# Designing a minibinder against BolA-like protein 1

The target was BolA-like protein 1 from the Colletotrichum spaethianum species complex.

Target sequence: MSSATPVEDAIRTKVTAAFSPTTLEIYNDSHLHSHHKAMAGSTSKETHFRLVITSEAFKSKMQSARHRMVYALLREEMAREGGIHALQLKTLTPEEEERQKAKKAAEAQSSEDSA

Starting binder: SDDDEDTGYSKEEKKKIRKEYEKTRKKLKKAFLESVLKEEPDLKLARKIRYYMKKLERLAKKLSKKYVSEAKYIRKAIINYLGQNPEQRKILLQ

All structures and changes in binding described here were computed, and none was measured.

## Round 1: K76E

Predicted binding was essentially unchanged. Lys76, in the binder's third helix, had rested against the target's Gln88, and glutamate hydrogen-bonded to it instead. Elsewhere, the binder gained a hydrogen bond to the target's His33 but lost contacts with His36. Reversing the charge brought no net benefit, so the starting binder remained the parent sequence.

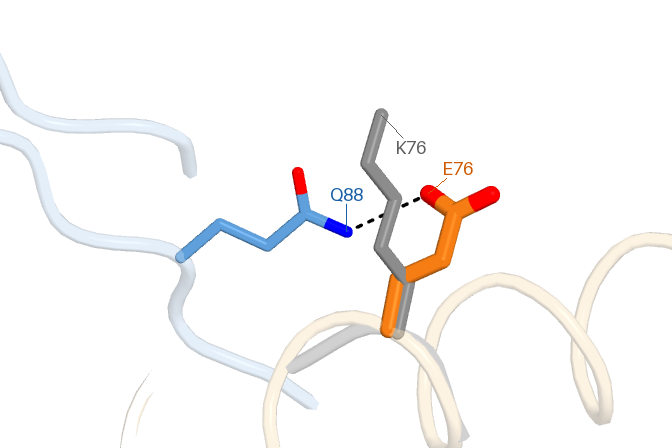
K76E beside the target's Gln88, with the old side chain in gray, the new one in orange and target residues in blue. The close-ups each come from a single predicted structure, whose polar contacts are dashed; the text counts only contacts that most of the models share.

## Round 2: R47Y

The predicted effect was neutral. Neither arginine nor tyrosine at this position in the second helix made lasting contact with the target, which probably explains why it mattered so little. The change was dropped.

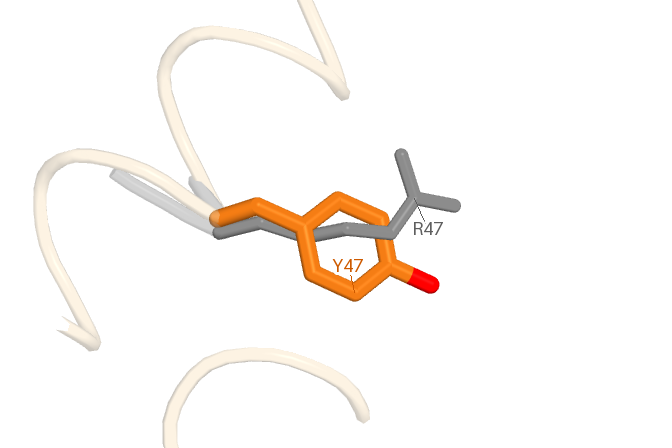
R47Y, with no target residue near enough to be drawn.

## Round 3: R25S

This design was predicted to bind far worse and was rejected. Arg25, in the first helix, had both hydrogen-bonded to the target's His85 and lain against it. Serine kept a hydrogen bond but lost the close fit, suggesting that arginine's long side chain, and perhaps its charge, supplied something a small polar group could not.

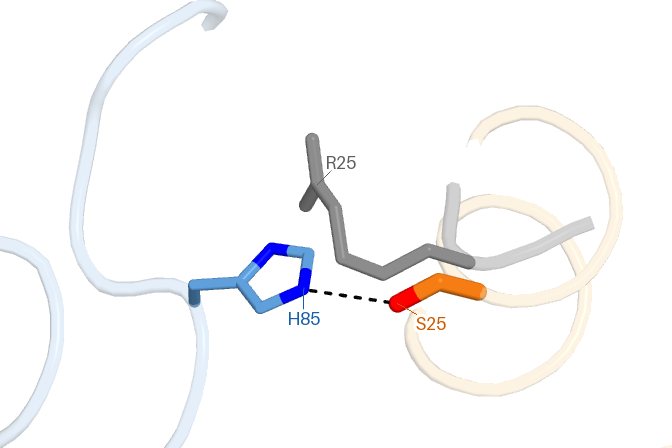
R25S and the target's His85.

## Round 4: I74V + Y81H

Predicted binding was stronger, and this became the parent sequence. Both changes lay in the third helix. Tyr81 had spread across the target's Ser64, His67 and Tyr71, whereas histidine touched just His67 and hydrogen-bonded to it. Position 74 only grazed the target before and after.

The binder's Leu37 and Glu39 also gained contacts with the target's Tyr71 and Arg68, respectively, while some with His36 and Gln88 disappeared. The new bond to His67 may have helped, but neither change was tested alone.

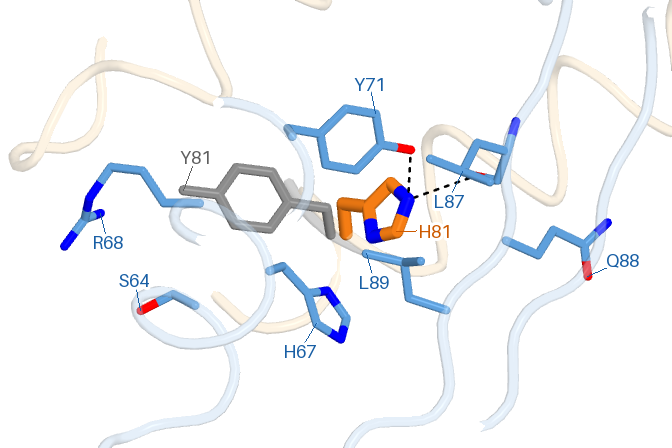
Y81H among the target's Ser64, His67, Arg68, Tyr71 and Leu87 to Leu89.

## Round 5: E39M + E70Q

The pair was predicted to impair binding and was discarded. In a binder loop, Met39 lay against the target's Arg68 as Glu39 had, though without the complementary charge. In the third helix, Glu70 had hydrogen-bonded to the target's His35, His48 and His85 and touched His33; glutamine merely leaned on His48. Either change could have been responsible.

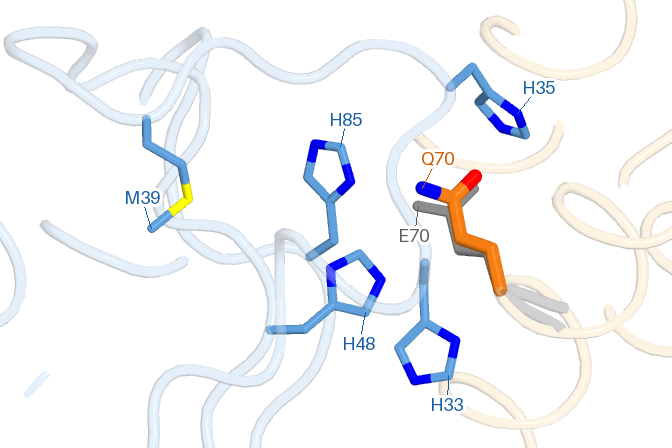
E70Q with the target's His33, His35, Met39, His48 and His85.

## Round 6: E70K

Predicted binding was weaker, so the parent sequence stood. Lysine touched the target's His33 but made none of glutamate's hydrogen bonds. It cannot accept such bonds, and its positive charge may have been a poor match for this cluster of histidines.

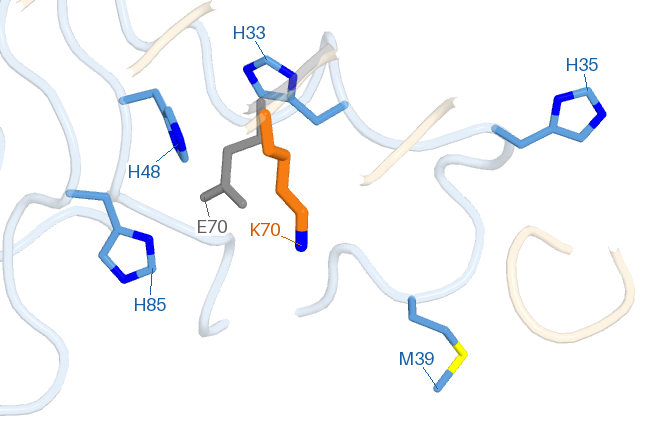
E70K with the target's His33, His35, Met39, His48 and His85.

## Round 7: N80K

The predicted effect was strongly negative, and the change was rejected. Asn80, in the third helix, had hydrogen-bonded to the backbone of the target's Leu89, and lysine did too, so the contacts did not explain the drop. The added length or positive charge may have been unwelcome.

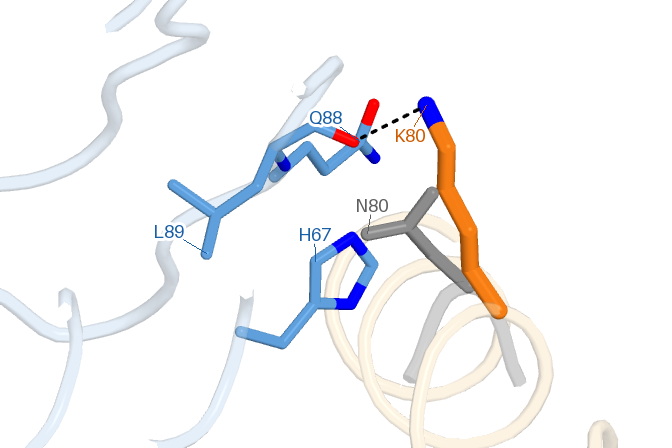
N80K near the target's His67, Gln88 and Leu89.

## Round 8: S69F + A77Y

This design was predicted to bind about as well as the parent sequence, which was retained. Both positions lay in the third helix. Phe69 gave up serine's hydrogen bond to the target's His33. Ala77 had touched Ala86, while tyrosine reached further along that target strand and hydrogen-bonded to Tyr71 and the Leu87 backbone. Meanwhile, the binder's Arg25 lost its snug fit against the target's His85, so gains and losses may have cancelled.

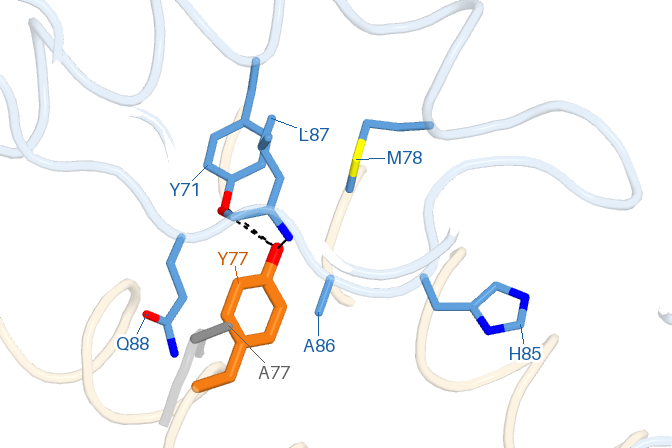
A77Y among the target's Tyr71, Met78 and His85 to Gln88.

## Round 9: H81S

This change was predicted to improve binding and joined Val74 in the new parent sequence. Serine touched and hydrogen-bonded to the target's His67, just as histidine had. Nearby, the binder's Gln84 traded its hydrogen bonds to the target's Ser64 and His67 for simple contact. The contacts offered no clear explanation, though a smaller polar side chain may have reached His67 with less crowding.

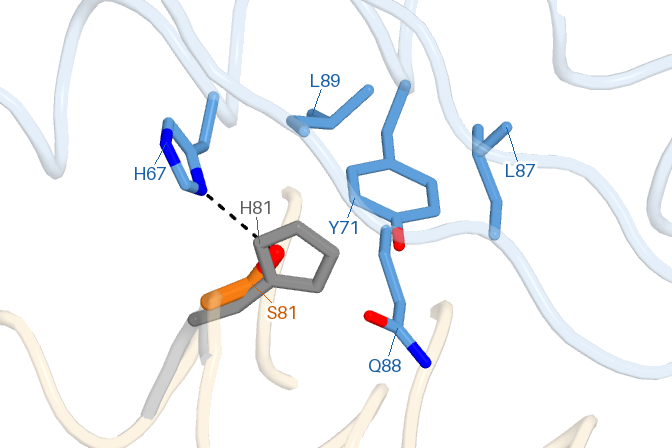
H81S near the target's His67, Tyr71 and Leu87 to Leu89.

## Round 10: E70Q

On its own, this change left predicted binding about level and was not kept. Glutamine lost the hydrogen bonds to the target's His48 and His85 and touched only His33, while the binder's Tyr73 gained a bond to the target's Phe49 backbone. Glutamate's bonds therefore appeared dispensable here. That cast suspicion on E39M in round 5, although the parent sequence had since changed.

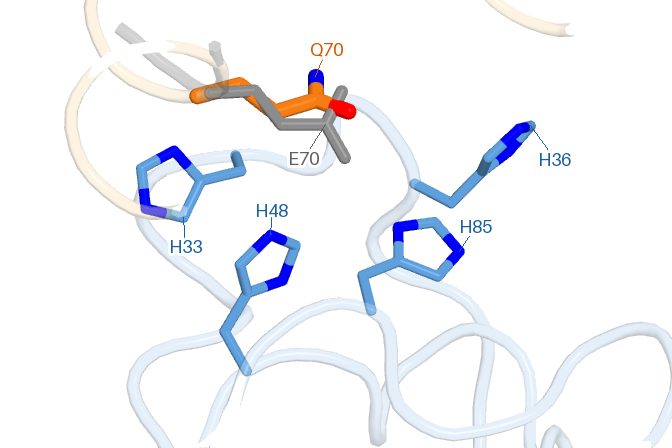
E70Q with the target's His33, His36, His48 and His85.

## Round 11: F32L + K76P

The resulting binder was predicted to bind worse and was set aside. Phe32, in the first helix, had rested on the target's Tyr71, which leucine scarcely reached. Pro76 lost lysine's contact with the target's Gln88, as did the binder's Tyr73, though neighbors formed new contacts with both target residues. Losing an aromatic partner could have hurt, as could putting proline in a helix; the two were not separated.

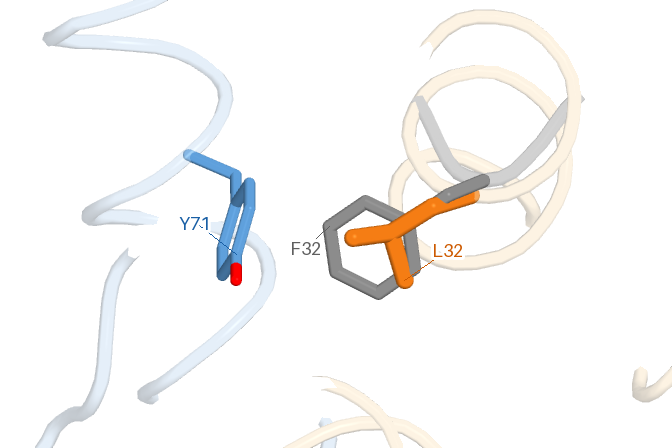
F32L and the target's Tyr71.

## Round 12: D2E + K76I

Predicted binding hardly moved, and the parent sequence stayed. Asp2, in the binder's opening loop, had touched the target's His35, which glutamate only brushed. Ile76 likewise had little contact with the target's Gln88. With round 1, this suggested that position 76 did not need lysine.

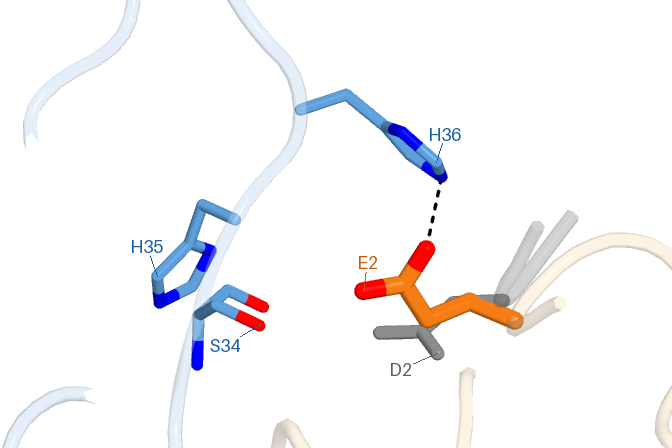
D2E near the target's Ser34, His35 and His36.

## Round 13: D2M + N80L

There was no appreciable predicted effect, and neither change was carried forward. Met2 made no lasting target contact. Leu80 stayed against the target's Gln88 but could not supply asparagine's hydrogen bond to the Leu89 backbone. That bond apparently mattered little, unless gains elsewhere, including the binder's Leu33 meeting the target's Tyr71, offset its loss.

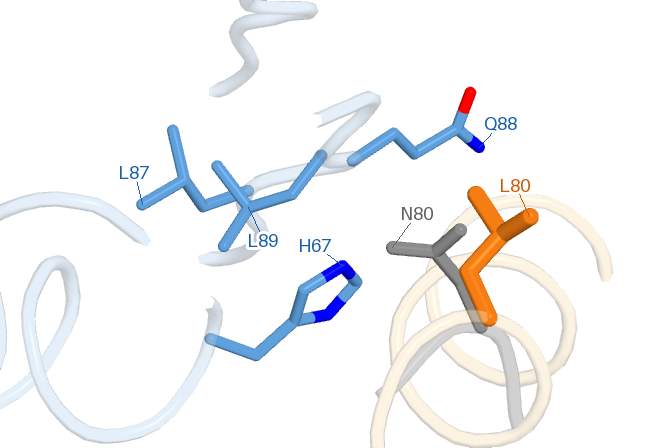
N80L near the target's His67 and Leu87 to Leu89.

## Round 14: L37R + Y73F

The design was predicted to bind much like the parent sequence and was not adopted. Leu37, in the first helix, had covered the target's Tyr71, Ala72 and Arg75; arginine met only Arg75, bringing like charges together. Phe73, lacking a hydroxyl, lost the hydrogen bond to the target's Asp29 but stayed against His48, Ala86 and Gln88 and added His33 and Arg50. The ring may have mattered more than the hydroxyl, though one change could have masked the other.

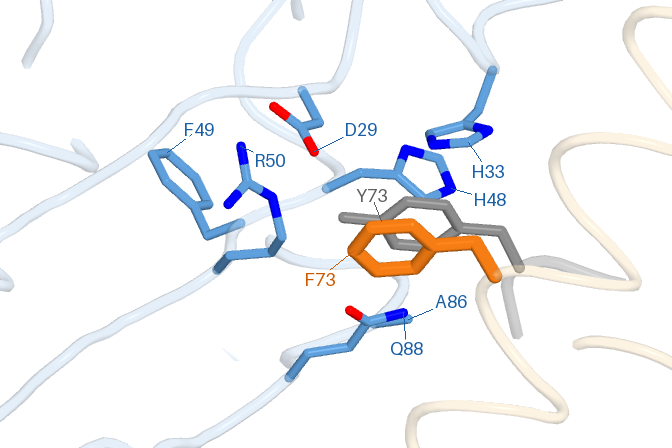
Y73F among the target's Asp29, His33, His48 to Arg50, Ala86 and Gln88.

## Round 15: D2L + A77S

Predicted binding was neither stronger nor weaker, so both changes were dropped. Leu2 lost touch with the target's His35, again suggesting that this loop contact contributed little. Ser77 exchanged alanine's contact with the target's Ala86 for a hydrogen bond to Gln88, with no evident benefit.

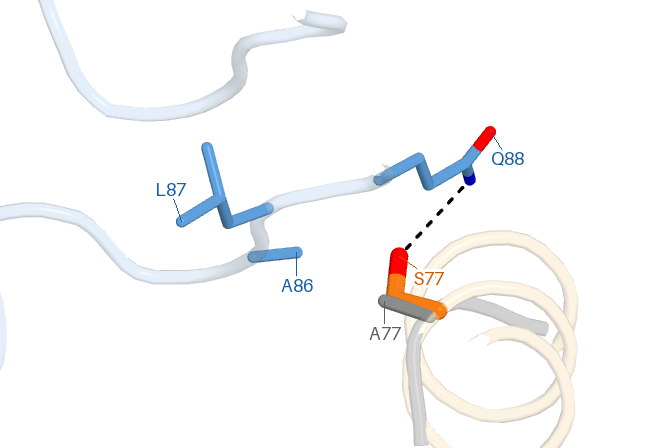
A77S beside the target's Ala86, Leu87 and Gln88.

## Round 16: N80D

This change was predicted to make little difference and was not retained. Aspartate lost asparagine's contacts with the target's Gln88 and Leu89 and only skimmed His67, while the binder's Tyr73 gained backbone hydrogen bonds. With leucine and aspartate both tolerated, the trouble in round 7 seemed particular to lysine, albeit in an earlier parent sequence.

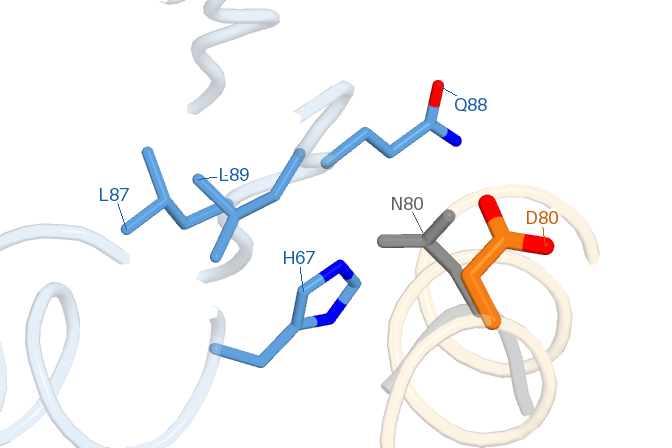
N80D near the target's His67 and Leu87 to Leu89.

## Round 17: E70Y + V74S

Predicted binding stayed about the same, leaving the parent sequence in place. Tyr70 replaced glutamate's hydrogen bonds to the target's His48 and His85 with bonds to the backbone of His33 and Ser34, and lay against His33, His35 and His48. Ser74, like valine, was at the fringe of the interface. The histidine cluster seemed to accommodate an aromatic side chain as well as an acidic one.

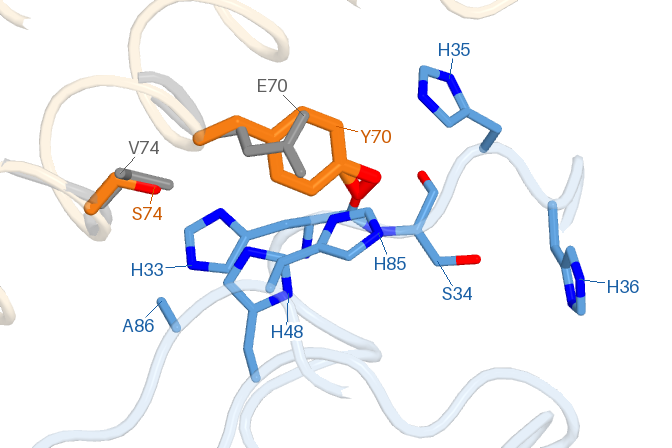
E70Y + V74S with the target's His33 to His36, His48, His85 and Ala86.

## The best design

The best design came from round 9 and differed from the start by I74V + Y81S. It was predicted to bind far better than the starting binder, and its interface was modelled with confidence.

Final binder: SDDDEDTGYSKEEKKKIRKEYEKTRKKLKKAFLESVLKEEPDLKLARKIRYYMKKLERLAKKLSKKYVSEAKYVRKAIINSLGQNPEQRKILLQ

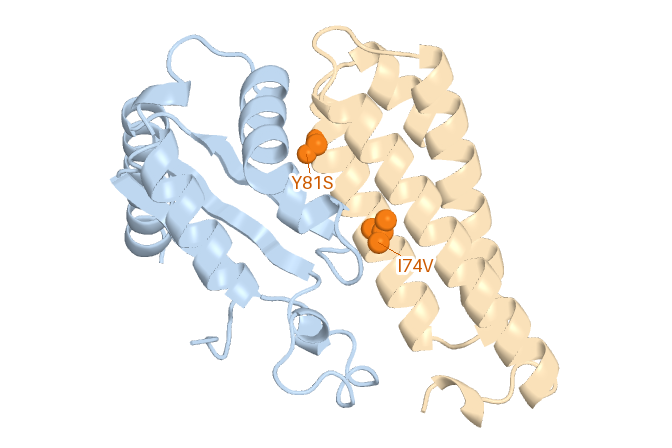
The whole final complex, with the target in pale blue, the binder in pale orange and the side chains that differ from the start as orange spheres.

## What this target wants from a binder

In the first helix, the predictions favored a long side chain at binder position 25, with arginine lying against the target's His85. Phe32, Leu33, Val36 and Leu37 formed a hydrophobic face against the target helix bearing Tyr71 and Met78. Lys26 paired with the target's Glu81, and Lys29 bonded to its backbone. Most of these roles rested on modelled contacts, without an isolating test.

In the third helix, the predictions favored a small polar residue at position 81, where serine hydrogen-bonded to the target's His67. Valine at 74 accompanied a gain but was never tested alone. An aromatic ring at 73 covered the target's strands, and the histidines around binder position 70 accepted glutamate, glutamine or tyrosine in the final background. Positions 2, 47 and 77 appeared permissive, as did 76 toward glutamate and isoleucine.

The predictions argued most strongly against serine at 25 and lysine at 80, and also against lysine at 70 and the pairs F32L + K76P and E39M + E70Q. Extra hydrogen bonds alone were no reliable route to stronger predicted binding.